# Designing a nanobody against a MarR family regulator

The target is a DNA-binding MarR family transcriptional regulator from Gammaproteobacteria.

Target sequence: MEKRLFFLLNMSQHRLYKHVDQRSEKDLGVTIKQLAALYLLAKNEGCQLKAMCDGLGLNNSAVTGLTQRLEKNALIRREACSIDRRASQLYLTEKGQSKIEAAAPLLQEMNEAIQGEFSDEEITIVTRFLNHLMERF

Starting nanobody, numbered sequentially along the chain: QVKLEESGGGLVQAGRSLRLSCAASEHLDNYLAVGWFRQAPGKERESVAVIWIRRNSTSYADSVKGRFTISRDNAKKTLYLQMNSLKPEDTAVYYCAALEDLFGPYDSWGQGTQVTVSS

All structures and binding effects described here are computed predictions, not measurements.

## 1. Mutant L99F/D101Y

The paired CDR3 edits L99F/D101Y are computed to be unfavorable. In the starting nanobody, L99 only grazes target A104 and Q108, while D101 packs against and hydrogen-bonds to target Y39. The mutant has no reliable modelled pose. Two aromatic rings may crowd the loop, but neither edit is tested alone, and the starting design remains the parent sequence.

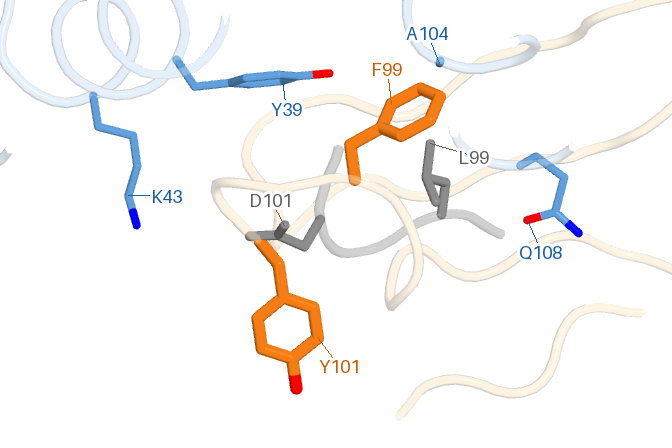
L99F/D101Y near target Y39, K43, A104 and Q108, with old side chains in gray, new ones in orange and target residues in blue. Dashes in these pictures mark polar contacts in a single prediction; some don't hold up in repeat predictions, and the text doesn't count them.

## 2. Mutant F103Y

F103Y is predicted to be neutral. Binder F103 rests on a largely hydrophobic patch formed by target L35, A36, Y39 and L107. Tyrosine keeps the packing on Y39 and L107, gives up L35, and hydrogen-bonds to the backbone of A36, while its own backbone bonds to target N111. The polar gains may simply offset the lost packing. The edit is not kept.

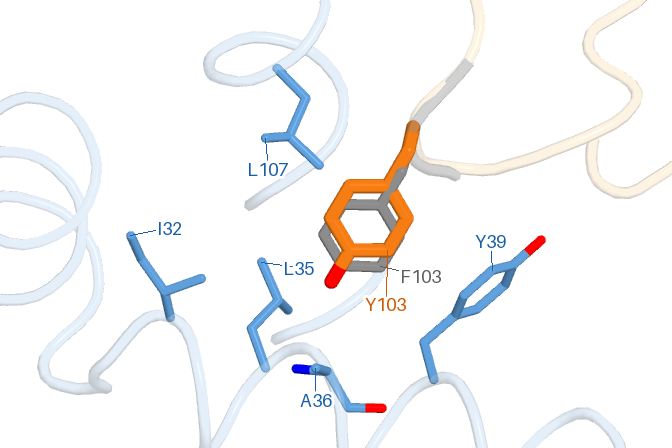
F103Y beside target I32, L35, A36, Y39 and L107.

## 3. Mutant P105H

With P105H, computed binding goes down. The binder's proline lies at the fringe of target Q108 and N111. Histidine packs on N111, and the backbones of binder F103 and G104 gain hydrogen bonds to that residue. These added contacts do not explain the decline, and the parent sequence stands.

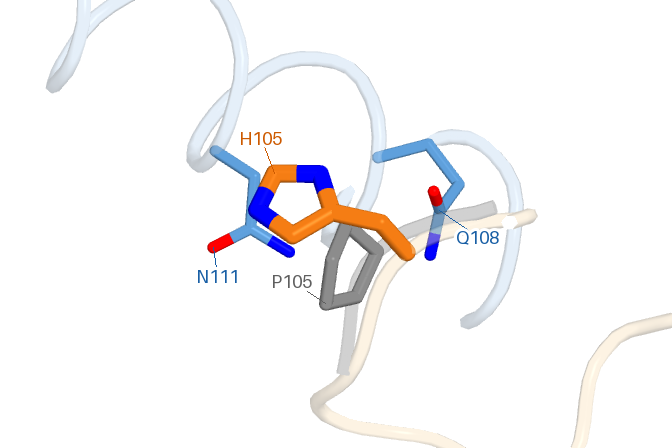
P105H beside target Q108 and N111.

## 4. Mutant E100Q

E100Q is expected to help. Binder E100 makes only glancing contact with target Y39, whereas Q100 hydrogen-bonds to it through the backbone. The edit removes a negative charge with little change in size, which may settle CDR3 or ease the approach to a target surface bearing several glutamates. This mutant becomes the parent sequence.

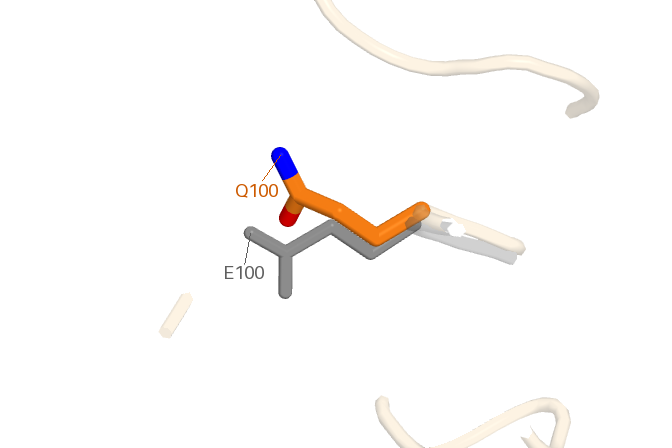
E100Q, with no target residue near enough to be drawn.

## 5. Mutant S57R/P105Q

Computed binding goes up with S57R/P105Q. In CDR2, S57 offers a hydrogen bond to target E101. The longer, positively charged arginine forms salt bridges with target E94 and E101, packs on Q97 and hydrogen-bonds to S98. Binder R55 leaves target S98 and E101 for E45 and the backbone of L92, so the arginines appear to share out the acidic patch.

In CDR3, Q105 packs on target N111, and binder L102 loses its backbone bond to target Y39. Charge pairing is a plausible source of the gain, although the edits are not separated. Both are carried forward.

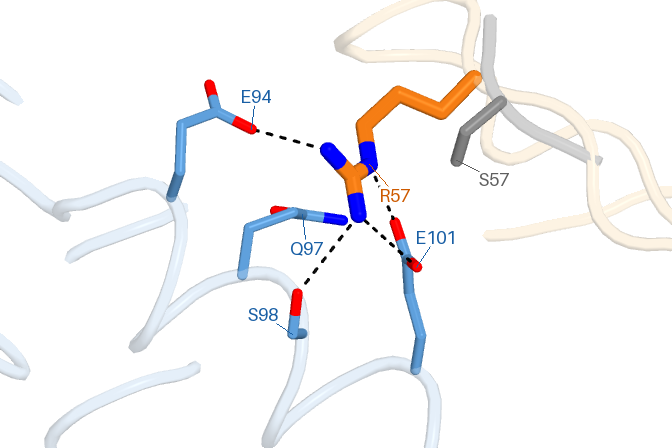
S57R among target E94, Q97, S98 and E101.

## 6. Mutant D101T

D101T is predicted to be strongly deleterious. Binder D101 packs on target Y39 in the parent sequence, but threonine holds no lasting contact. The nanobody shifts, and its L102 loses target Y39 and I100 as its W52 moves onto them. Aspartate may help position CDR3 in a way that a neutral, branched side chain cannot. The edit is dropped.

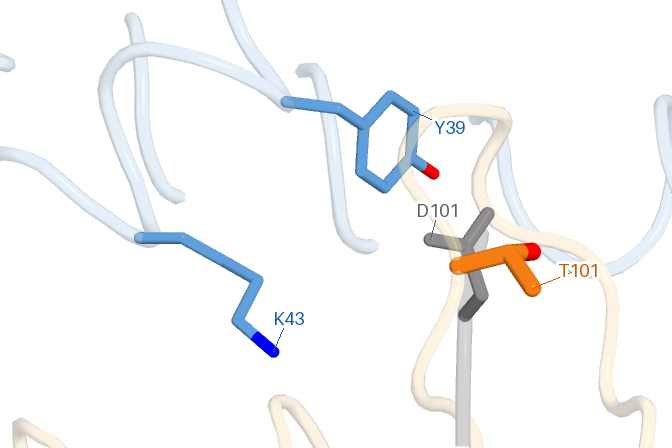
D101T near target Y39 and K43.

## 7. Mutant W52K/R57Y

The CDR2 pair W52K/R57Y is expected to hurt badly. Binder W52 lies against target E101 and A104, and binder R57 pairs with target E94 and E101. The mutant gives up both a broad ring and a salt-bridging group, and no dependable pose emerges. Either loss could be responsible, and neither edit is retained.

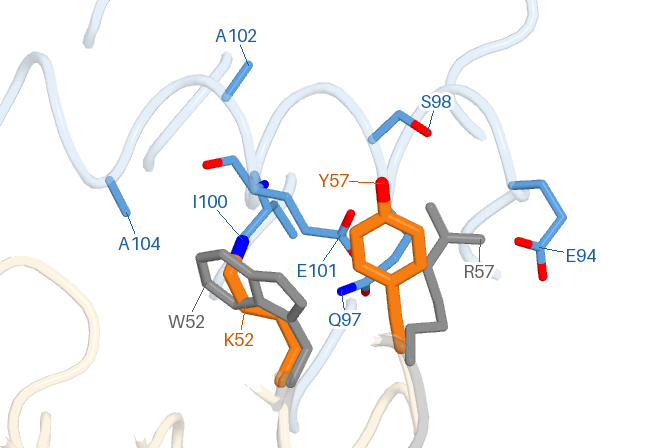
W52K/R57Y overlaid on the parent pose, near target E94, Q97, S98, E101 and A104.

## 8. Mutant R57S/Y106F

Computed binding goes down sharply for R57S/Y106F. Restoring serine reduces the arginine's network with target E94, Q97, S98 and E101 to a hydrogen bond with E101. Binder F106 keeps the tyrosine's packing and backbone bond to target Q108. The contacts therefore point to position 57, though a role for the missing hydroxyl at 106 cannot be excluded. The parent sequence is unchanged.

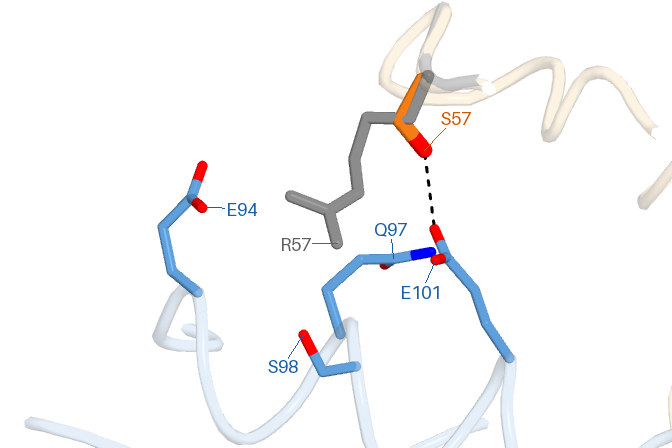
R57S beside target E94, Q97, S98 and E101.

## 9. Mutant L102Y

L102Y is computed to be highly unfavorable. Binder L102 nestles among target Y39, I100, A103, A104 and L107. In a shifted pose, tyrosine instead packs on target Y39 and L40 and hydrogen-bonds to the backbone of G55. Binder D101 loses its packing on target Y39, and binder F103 loses target L35. The leucine's pocket is probably too tight for the ring, so leucine stays.

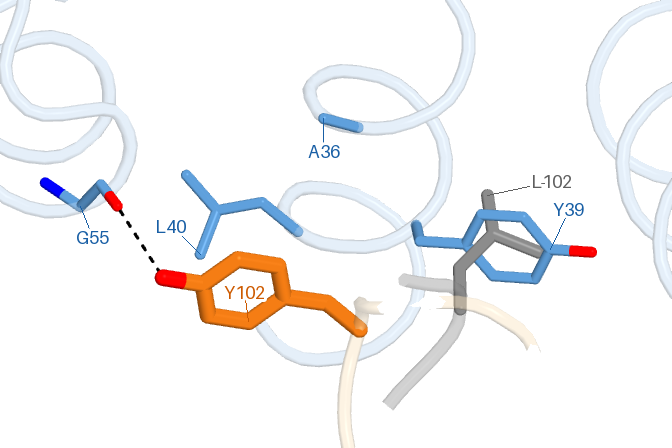
L102Y near target A36, Y39, L40 and G55, with the old binder overlaid on the new pose.

## 10. Mutant F103W/G104R

F103W/G104R is predicted to be beneficial. Binder W103 keeps the phenylalanine's packing on target L35, A36, Y39 and L107, extends it to I32, and makes a backbone hydrogen bond to N111. Binder R104 retains the glycine's backbone bond to target Q108 but not the one to N111. Fuller coverage of the hydrophobic patch is a reasonable explanation, though the arginine's share is unknown. Both edits enter the parent sequence.

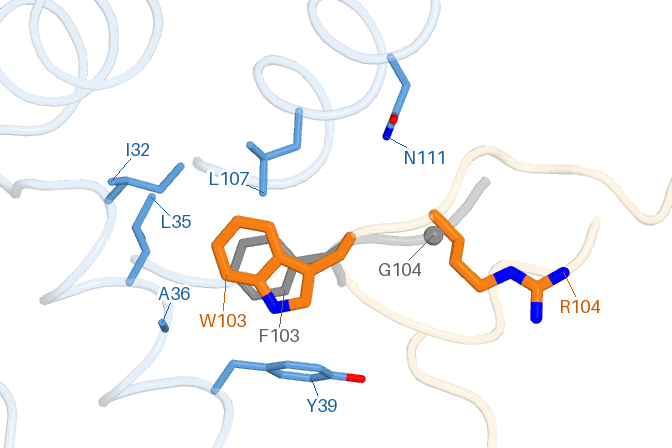
F103W/G104R beside target I32, L35, A36, Y39, L107 and N111.

## 11. Mutant R55V/L102F

For R55V/L102F, computed binding goes down steeply. Binder R55 forms salt bridges with target E45 and E94, bonds to the backbone of L92, and packs on L92 and Q97. Valine has neither that charge nor that reach, while phenylalanine enlarges the leucine that fits between target Y39 and I100. Modelling finds no convincing pose to apportion the damage, and both edits are discarded.

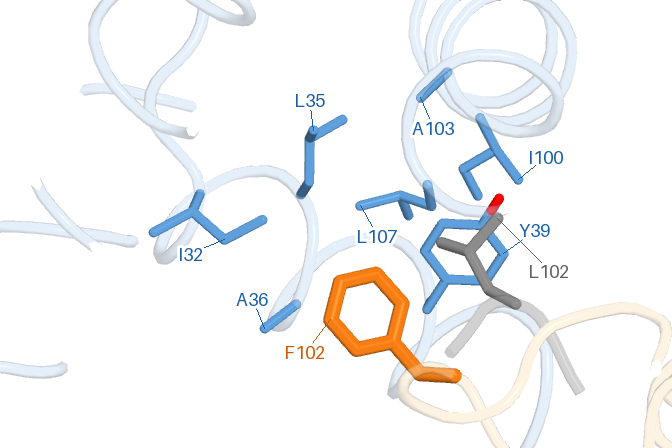
L102F among target I32, L35, A36, Y39, I100, A103 and L107.

## 12. Mutant W52I

W52I is expected to hurt severely. The binder's tryptophan covers target E101 and A104, and with isoleucine the complex cannot be placed with confidence. Since this edit stands alone, it suggests that hydrophobicity is insufficient here and that the broad, flat ring matters, either for contact or for supporting the loops. W52 is kept.

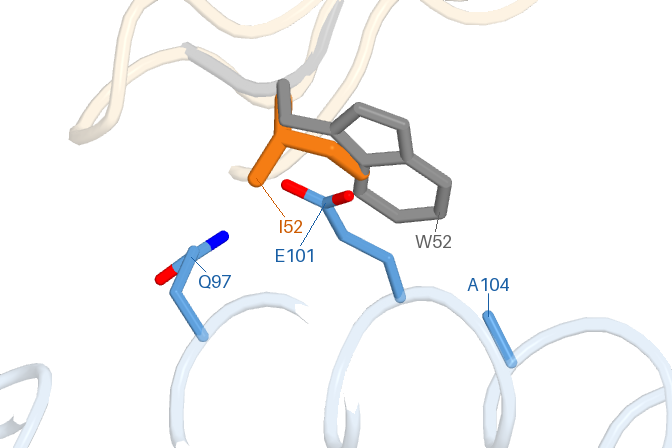
W52I overlaid on the parent pose, near target Q97, E101 and A104.

## 13. Mutant L99A/W103Y

L99A/W103Y is computed to be very unfavorable. Binder L99 scarcely reaches target A104 and Q108, whereas binder W103 spans the patch from target I32 to L107. The mutant yields no trustworthy pose. Tyrosine at 103 is tolerated in mutant 2, hinting that L99 supports the loop, but the background differs and losing tryptophan may also cost. The parent sequence is retained.

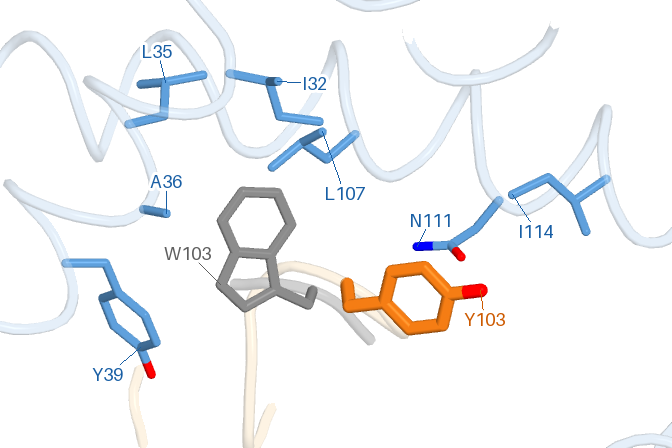
W103Y overlaid on the parent pose, near target I32, L35, A36, Y39, L107 and N111.

## 14. Mutant R57K/L102F

R57K/L102F is predicted to be markedly deleterious. Lysine keeps a salt bridge to target E101 but loses the arginine's contacts with E94, Q97 and S98. Binder F102 leaves target I100, A103 and A104 for I32, L35 and A36 as the pose shifts, and binder D101 loses its hydrogen bond to target Y39. The displacement recalls L102Y and again suggests a size limit, although lysine may contribute. Neither edit is adopted.

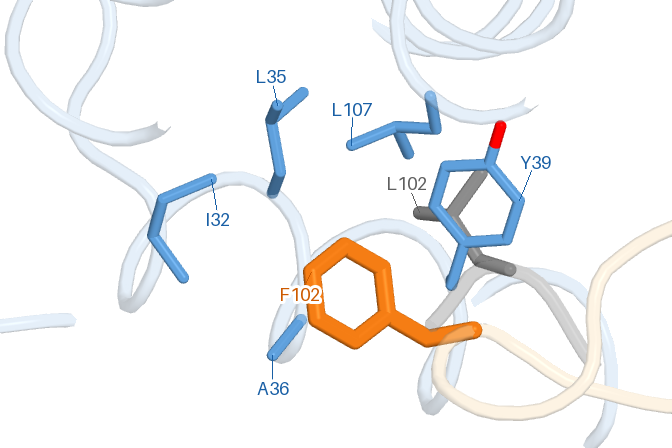
L102F near target I32, L35, A36, Y39 and L107, with the old binder overlaid on the new pose.

## 15. Mutant L32N/D101G

Computed binding goes down greatly with L32N/D101G. Binder L32, in CDR1, packs on target Y39. Binder D101 by now packs on and hydrogen-bonds to Y39 and forms a salt bridge with target K43. The edits replace both side chains, probably weakening the hold on Y39, and no credible pose results. Their separate effects are unknown, and neither is kept.

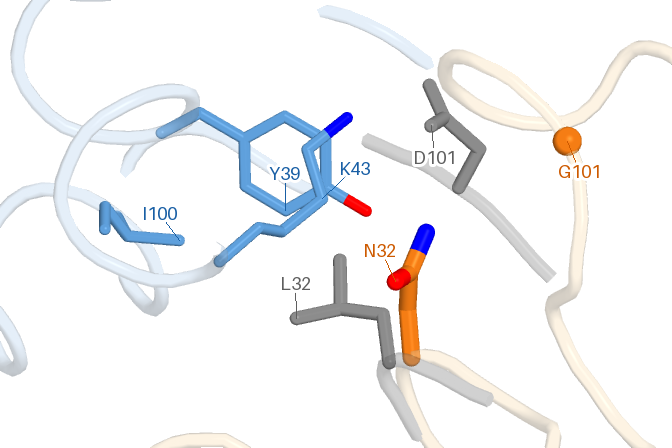
L32N/D101G overlaid on the parent pose, near target Y39, K43 and I100.

## What the target wants from a binder

The best design is mutant 10, carrying S57R/E100Q/F103W/G104R/P105Q. Its interface is modelled with confidence, and its predicted binding is far better than that of the starting nanobody.

Final sequence: QVKLEESGGGLVQAGRSLRLSCAASEHLDNYLAVGWFRQAPGKERESVAVIWIRRNRTSYADSVKGRFTISRDNAKKTLYLQMNSLKPEDTAVYYCAALQDLWRQYDSWGQGTQVTVSS

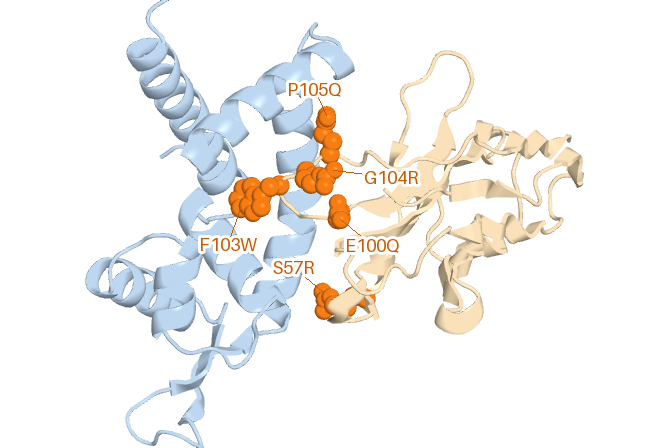
The final complex, with the target in pale blue, the binder in pale orange and side chains that differ from the start as orange spheres.

The predictions favor a CDR3 fitted around target Y39. At binder position 102 they prefer leucine, which reaches target I100, A103, A104 and L107, and at 103 a large aromatic, with tryptophan covering target I32, L35 and A36. Binder D101 engages target Y39 and K43, assisted at Y39 by binder L32, while neutral glutamine is preferred to glutamate at binder position 100. Binder residues 103 to 106 meet target Q108 and N111 largely through backbone hydrogen bonds.

In CDR2, the predictions favor tryptophan at 52 against target E101 and A104, and arginines at 55 and 57 facing target E45, E94 and E101.

They argue against aromatic rings at binder position 102, histidine at 105, and replacing W52 or D101. Mutants that replace L32, R55, R57 or L99 also fare poorly, though each carries a second edit that may share the blame.